Mutations in a minibinder against the ATP synthase epsilon chain

The binder covered a largely hydrophobic stretch of β-strands on the ATP synthase epsilon chain. Valine, leucine and phenylalanine side chains made up much of this surface, bordered by an alanine-containing loop and by acidic loop residues. The 87-residue minibinder lay against it with its third and fourth helices and the loop between them.

Target sequence: MAGSTMEVNIVSAARPVWSGTAKSVTIPAYAGGMGILPDHEPVLTVIKEGTVMVVEPDGGKRSFEVTDGFISFDSNKLTVVVEHARSIANAAPDETSMMTVGDGFEGRRQNRQERGRN

Starting binder sequence: SELEKLYKAVLRLKSAVDSGKKNISKEIAEFKKRVKEYEKEQGIDGGAKQVLADLLEPAYYHGNPEGVRVVLFFLYKEILREVEANQ

Backbone model:
């Protein structure tokens, strides 16, 4: 948390979309994807339609498909302003991991019909 | 209503920006006041419009005119939508 993180706030004019803590963020700047780390110098710029990816302090990742917009970064606070944003379903590993203690011994051939079938 | 006052303020601010007025601090201050009062009336603690409104002054005065127009356009569209929904 201290010195290795920034606060991220993704908003539209209608409502807040998401906020949280990040150790890095990738934004779709017009010159190409731009990575922002804690203590980065101030940034005030427009962004294009694309993907904002947030790496959380624990290594988890959140991605958002966003419209054109604007970002402001200063003092470890990143504000992402867009007309629309939505969270992208991730193929990230499922770390709500199988508890191998107790009945985790049945990890063989479990036909999980959740959205993870593919 | 607070929504009507907010709409009037965003129109004044948009007009000032569109005309190239050099000093728009009064228009920004009035607009931010109307946002605060409107959100208070709505019981909104997220402050989405306030977050956007707080970006206007740094974007305008620190040489990012495209950013100002983007943020102001998003605010204008949403406020207009809310005015139309209230009729």
């Amino acid at each position: 948390m201290a010195g290795s993180t920034m606060e991220v706030n993704i908003v539209s004019a209608a409502r807040p979309v998401w906020s949280g803590t990040a150790k890095s963020v990738t934004i779709p700047a017009y010159a190409g994807g731009m990575g922002i780390l804690p203590d980065h110098e101030p940034v005030l710029t427009v962004i294009k339609e694309g993907t904002v990816m947030v790496v959380e302090p624990d290594g988890g990742k959140r991605s958002f498909e966003v419209t054109d917009g604007f970002i402001s970064f200063d003092s470890n606070k990143l504000t992402v302003v867009v007309e629309h944003a939505r969270s992208i379903a991730n193929a990230a590993p499922d770390e709500t991991s199988m508890m191998t203690v107790g009945d985790g011994f049945e990890g063989r051939r479990q036909n999980r019909q959740e959205r993870g079938r593919n | 209503s607070e929504l009507e006052k907010l709409y009037k303020a965003v129109l004044r601010l948009k007009s000032a920006v569109d005309s190239g007025k050099k000093n728009i601090s009064k228009e920004i201050a009035e607009f931010k006041k109307r946002v605060k009062e409107y959100e208070k009336e709505q019981g909104i603690d997220g402050g989405a419009k306030q977050v956007l409104a707080d970006l206007l002054e740094p974007a305008y005065y620190h040489g990012n005119p495209e950013g100002v127009r983007v943020v102001l356009f998003f605010l204008y569209k949403e406020i207009l939508r809310e005015v139309e929904a209230n009729q």

All structures and changes in binding were computed predictions, with nothing measured at the bench. Each design was made from the best one so far, called the parent, and compared with it.

1. Leucine 55 to phenylalanine, together with phenylalanine 74 to lysine, was predicted to bind far worse. In the parent, binder Leu55 rested on target Phe70, while binder Phe74 covered target Gly69, Val81, Val82 and Glu83. The variant could not be placed reliably. Crowding at 55 or a charge against the valines could have been responsible, but the two mutations were not separated.

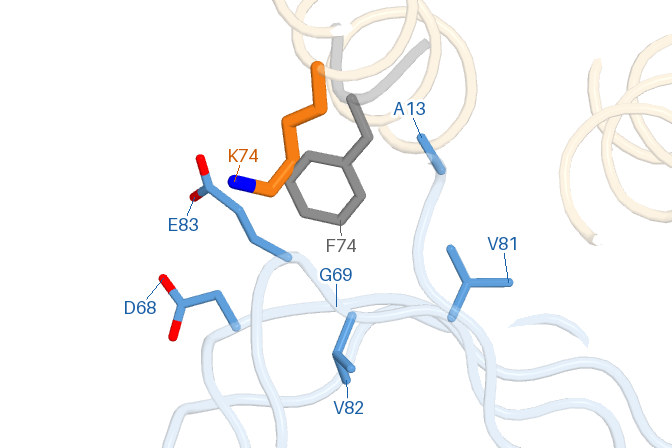
Phenylalanine 74 (gray) to lysine (orange), overlaid on the parent's pose, with target Gly69, Val81, Val82 and Glu83 in blue. Only one of the repeated predictions is pictured each time, with dashes for its possible hydrogen bonds; only those that persist from model to model count as bonds in the text.

2. Proline 58 to lysine gave a design predicted to bind worse. In helix 3, Pro58 had only grazed target Leu44, whereas the lysine lay against it and hydrogen-bonded to target Ser72. Binder Val51, however, lost its contact with target Val11, which may have outweighed the local gain.

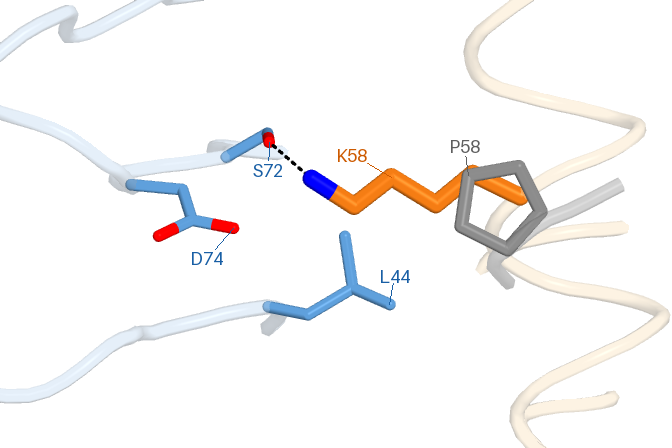
Proline 58 to lysine, beside target Leu44, Ser72 and Asp74.

3. With leucine 75 to glutamate, predicted binding was far worse. This helix 4 leucine had barely reached target Ala13, yet the variant had no dependable pose. So slight a contact did not explain the result; the leucine may have supported the binder's own helix packing, where a charge would be costly.

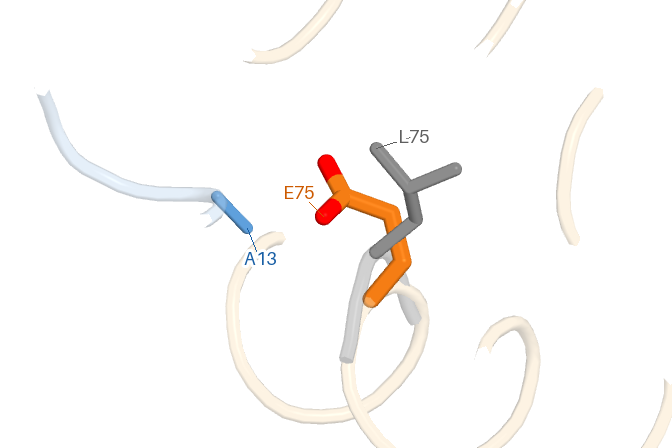
Leucine 75 to glutamate, overlaid on the parent's pose near target Ala13.

4. Glutamate 66 to isoleucine was predicted to bind worse. The glutamate in helix 4 had leaned on target Val46, but the isoleucine kept no steady contact with the target. Although more hydrophobic, the branched side chain may have lacked the reach and flexibility to meet that valine.

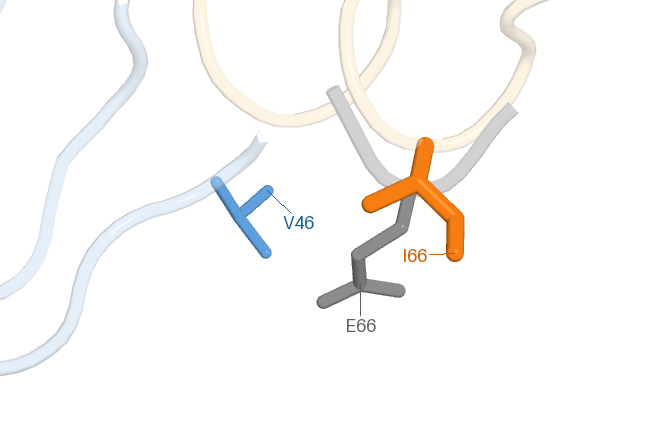
Glutamate 66 to isoleucine, with target Val46.

5. Phenylalanine 74 to isoleucine was predicted to bind better, and this design became the parent. The smaller helix 4 residue gave up target Gly69 and Val81 but stayed against Val82 and Glu83. Binder Lys77, already salt-bridged to target Glu83, now also packed against it. Removing the ring may have let this part of the helix settle more comfortably while remaining nonpolar.

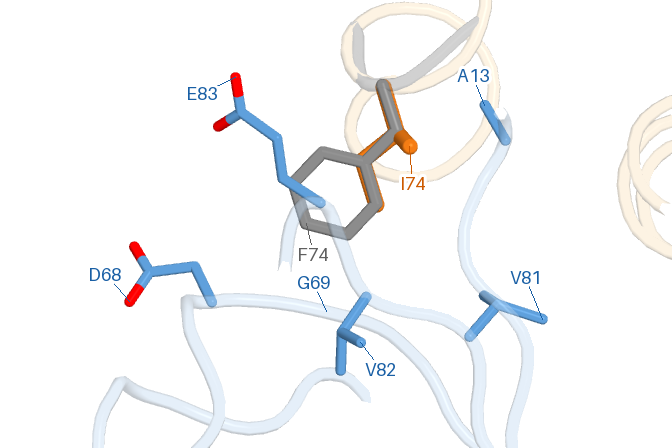
Phenylalanine 74 to isoleucine near target Gly69, Val81, Val82 and Glu83, with the old binder overlaid on the new pose.

6. Changing glutamate 78 to tryptophan made predicted binding far worse. From helix 4, Glu78 had rested against the target loop at Ala13 and Ala14. No reliable arrangement emerged with tryptophan, suggesting that its large, rigid ring did not fit beside that loop.

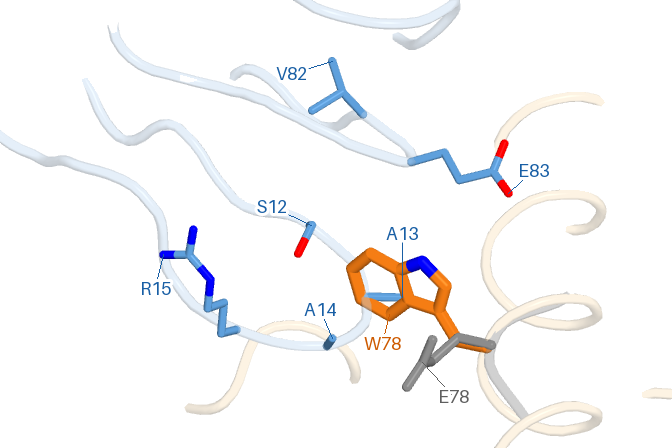
Glutamate 78 to tryptophan, overlaid on the parent's pose near target Ala13, Ala14 and Arg15.

7. The design carrying alanine 48 to arginine was predicted to bind far worse. Ala48, in helix 3, had touched target Arg15, and the variant's position on the target was uncertain. A long, positive side chain beside another arginine could have caused both crowding and repulsion.

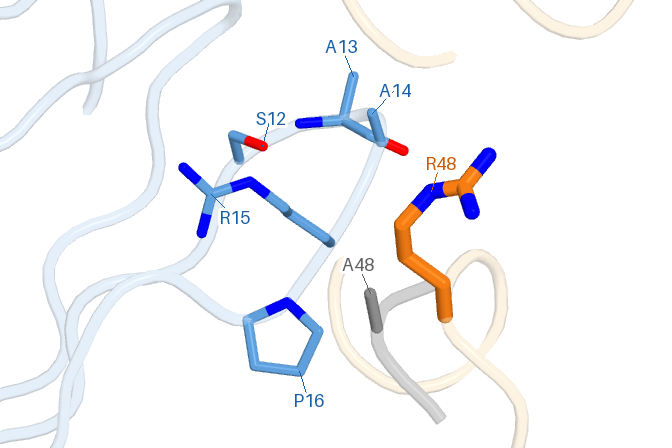
Alanine 48 to arginine, with the target segment from Ser12 to Pro16.

8. Aspartate 54 to tyrosine and asparagine 64 to valine, made together, were predicted to bind far worse. Binder Asp54 had no lasting target contact, while Asn64, in the loop between the helices, had hydrogen-bonded to the backbone of target Leu44. The complex could not be modelled with confidence. Valine's side chain cannot make that bond, a plausible cause, though the tyrosine may also have contributed.

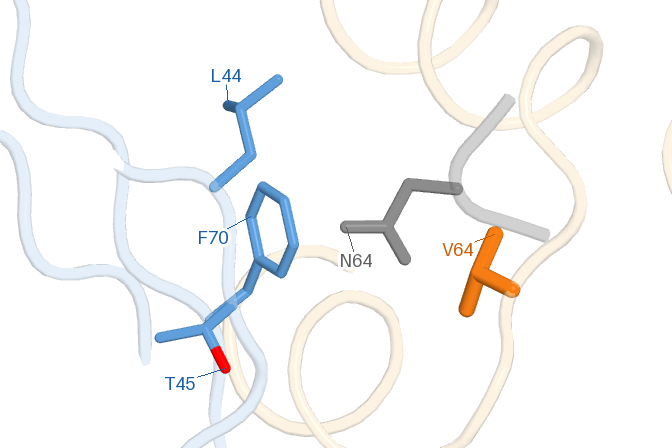
Asparagine 64 to valine, overlaid on the parent's pose near target Leu44, Thr45 and Phe70.

9. Alanine 48 to valine, combined with phenylalanine 73 to arginine, was predicted to bind better, and both mutations were carried forward. Where Ala48 had met only target Arg15, the valine also reached Val11, Ala13, Ala14 and Pro16. In helix 4, Phe73 had made no steady target contact, but the arginine formed a salt bridge with target Asp68. Binder Leu52 lost contact with target Ser12. Fuller packing, the new charge pair or both could have accounted for the gain.

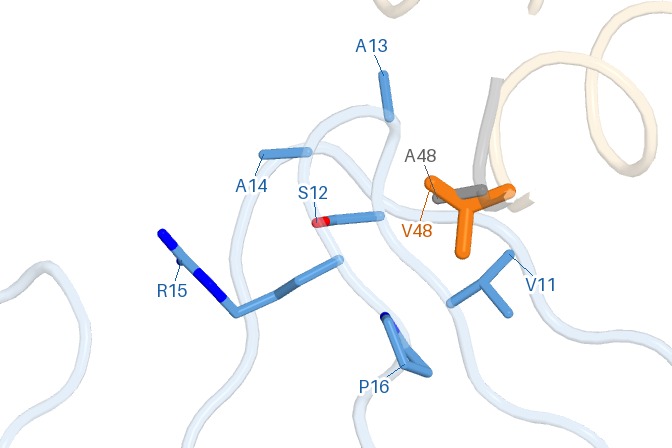
Alanine 48 to valine, with the target segment from Val11 to Pro16.

10. Asparagine 64 to leucine was predicted to bind far worse than the new parent. Leucine is close to asparagine in size but lacks the amide suited to bonding with the backbone of target Leu44, and the variant had no trustworthy pose. This single mutation strengthened the inference from design 8 that the binder's loop needed a polar anchor.

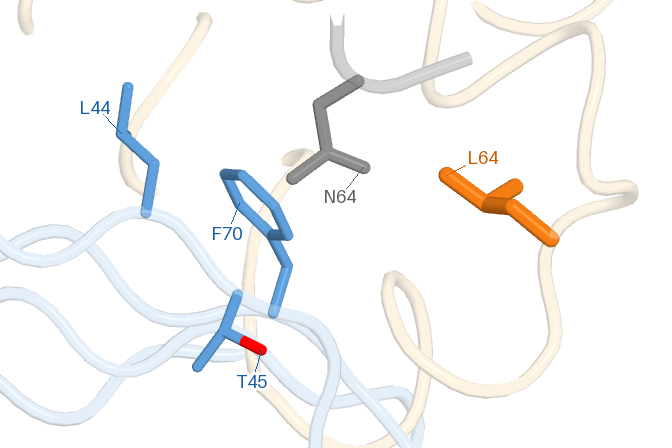
Asparagine 64 to leucine, overlaid on the parent's pose near target Leu44, Thr45 and Phe70.

11. After leucine 55 to valine, the binder was predicted to bind worse. In this parent, Leu55 reached from helix 3 to target Phe70 and Val81; valine kept only Phe70. Binder Leu52 picked up target Ser12 and binder Ile74 picked up target Val81, but these apparently did not make up for the shorter side chain.

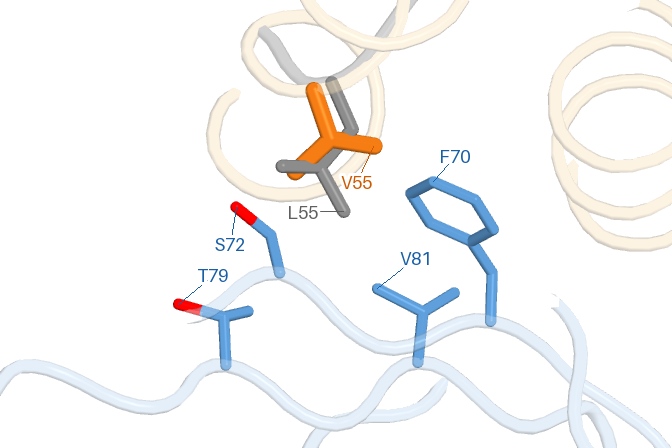
Leucine 55 to valine, with target Phe70, Ser72, Thr79 and Val81.

12. Pairing valine 48 to alanine with leucine 55 to serine made predicted binding far worse. Ala48 retained only target Arg15, and Ser55 touched target Phe70 but not Val81. Helix 3 thus lost nonpolar packing in two places at once, and the share of each mutation remained unknown.

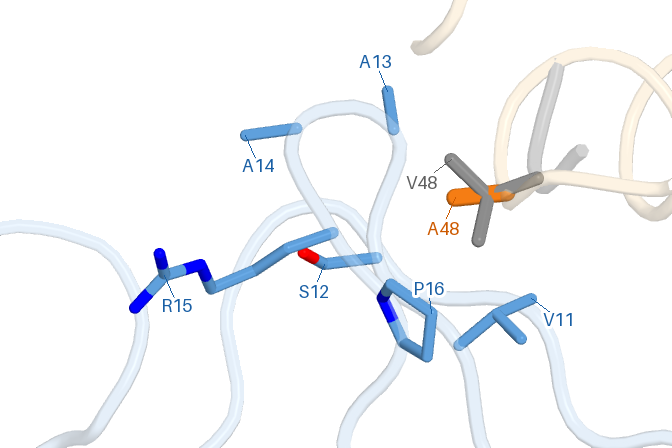
Valine 48 to alanine, with the target segment from Val11 to Pro16.

13. Arginine 73 to aspartate was predicted to bind worse. The salt bridge to target Asp68 disappeared, the new carboxylate sat near the like charge of target Glu83, and binder Lys77 no longer packed against that glutamate. The reversal suggested that this acidic edge preferred a positive partner.

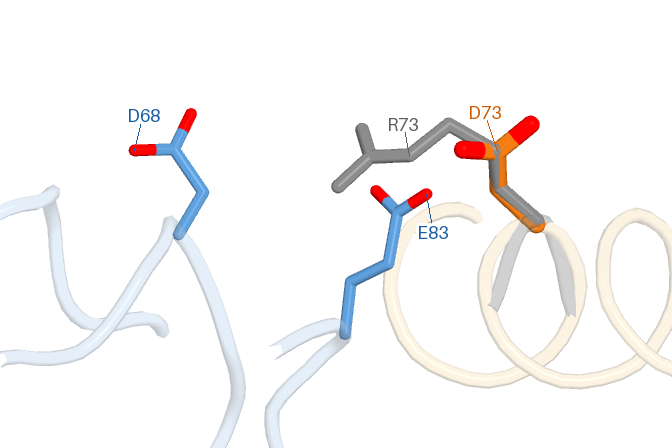
Arginine 73 to aspartate, with target Asp68 and Glu83.

14. Glutamate 78 to tyrosine produced a design predicted to bind far worse. Instead of resting on target Ala13 and Ala14, the tyrosine lay against Val11, Arg15 and Pro16 and hydrogen-bonded to the backbone of Ser12 and Arg15. The pose shifted, and binder Val48 lost target Ala13, Ala14 and Arg15, although binder Leu55 and Ile74 gained contacts. The ring seemed to displace Val48 from its site, consistent with the poor tolerance of bulk in design 6.

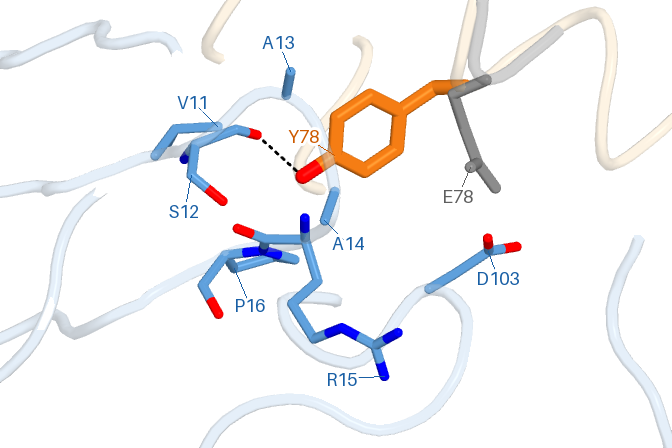
Glutamate 78 to tyrosine near target Val11 through Pro16, with the old binder overlaid on the new pose.

15. Glutamate 66 to lysine plus arginine 73 to proline was predicted to bind far worse. The parent's residues had met target Val46 and Asp68, respectively, and the variant could not be positioned reliably. Proline could not form the salt bridge and probably distorted helix 4, but an effect of the lysine could not be excluded.

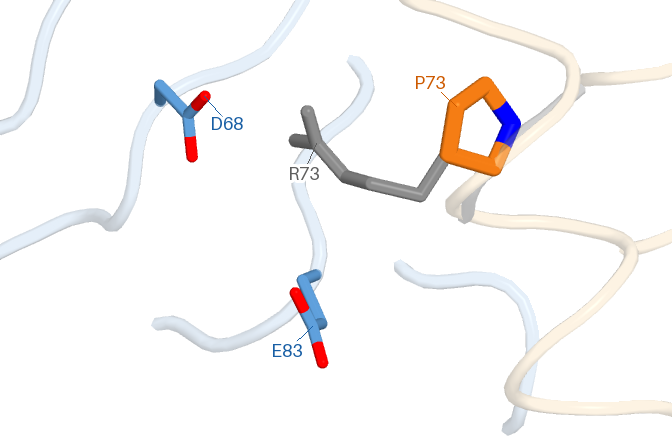
Arginine 73 to proline, overlaid on the parent's pose near target Asp68 and Glu83.

16. With valine 48 to isoleucine and valine 51 to leucine, predicted binding was far worse. Ile48 kept target Ala13, Arg15 and Pro16 but lost Val11 and Ala14. Leu51 settled on target Val11, which Val51 had only brushed, and binder Ile74 gained target Ala13 and Val81. These modest exchanges did not readily explain so large a drop, though the added bulk may have strained the fit of helix 3.

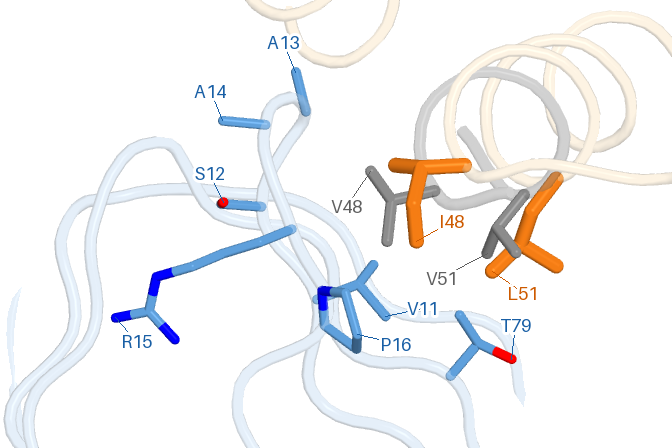
Valine 48 to isoleucine and valine 51 to leucine, with target Val11 through Pro16 and Thr79.

17. Proline 58 to lysine, made on the current parent, was predicted to bind better and was retained. The lysine kept proline's packing against target Leu44 and added a hydrogen bond to target Ser72, while binder Asn64 gained contact with target Phe70. Lys58 had made the same contacts in design 2, with the opposite outcome. The intervening mutations at 48, 73 and 74 apparently changed the balance, perhaps because binder Val48 now covered target Val11.

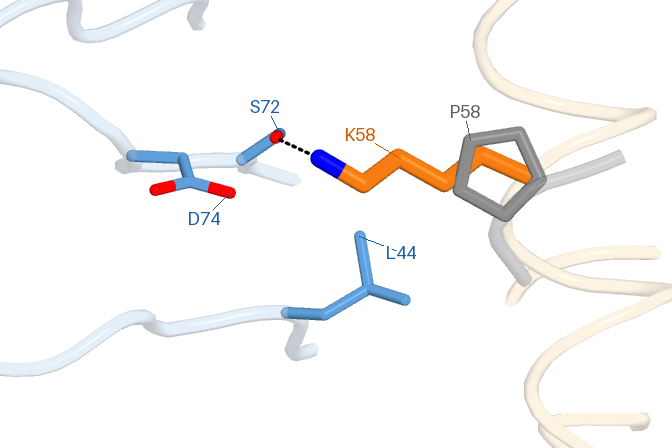
Proline 58 to lysine, beside target Leu44, Ser72 and Asp74.

18. Valine 70 to serine left predicted binding about the same, so the parent was kept. The helix 4 valine had lain against target Val46 and Gly69, whereas serine hydrogen-bonded to the Gly69 backbone. Binder Leu52 and Leu55 gained contacts, while binder Asn64 and Glu66 lost their packing on target Phe70 and Val46. The gains and losses appeared to cancel.

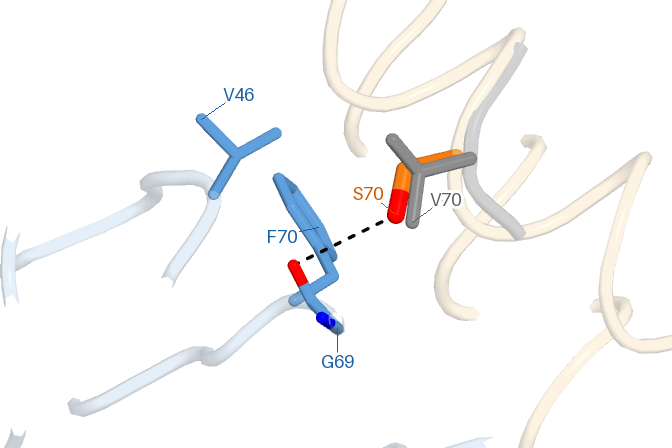
Valine 70 to serine, with target Val46, Gly69 and Phe70.

The best of the series was design 17, which carried alanine 48 to valine, proline 58 to lysine, phenylalanine 73 to arginine and phenylalanine 74 to isoleucine. It was predicted to bind far better than the start, with a confidently modelled interface.

Final binder sequence: SELEKLYKAVLRLKSAVDSGKKNISKEIAEFKKRVKEYEKEQGIDGGVKQVLADLLEKAYYHGNPEGVRVVLRILYKEILREVEANQ

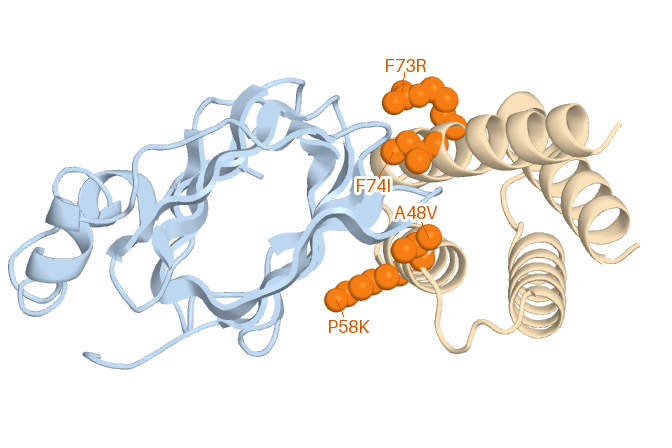
The final complex, with the target in pale blue, the binder in pale orange and side chains that differ from the start as orange spheres.

Against this target, the predictions favored medium-sized aliphatic side chains at the main packing sites: binder Val48 against target Val11 and Ala13 through Pro16, Leu55 across target Phe70 and Val81, and Ile74 beside target Val82. Around them, they favored matched polar partners, with binder Asn64 bonding to the target Leu44 backbone and binder Arg73 and Lys77 facing target Asp68 and Glu83. Binder Lys58, reaching target Ser72, helped only once the other retained mutations were present. Glutamate outperformed the replacements tried at binder positions 66 and 78, while position 70 accepted valine or serine.

The predictions disfavored large aromatics at binder position 78, arginine at 48, a shorter side chain at 55, hydrophobic replacements at 64, negative charge at 73 or 75, and enlarging 48 and 51 together. New contacts were no guarantee of better predicted binding when they came at the expense of existing ones.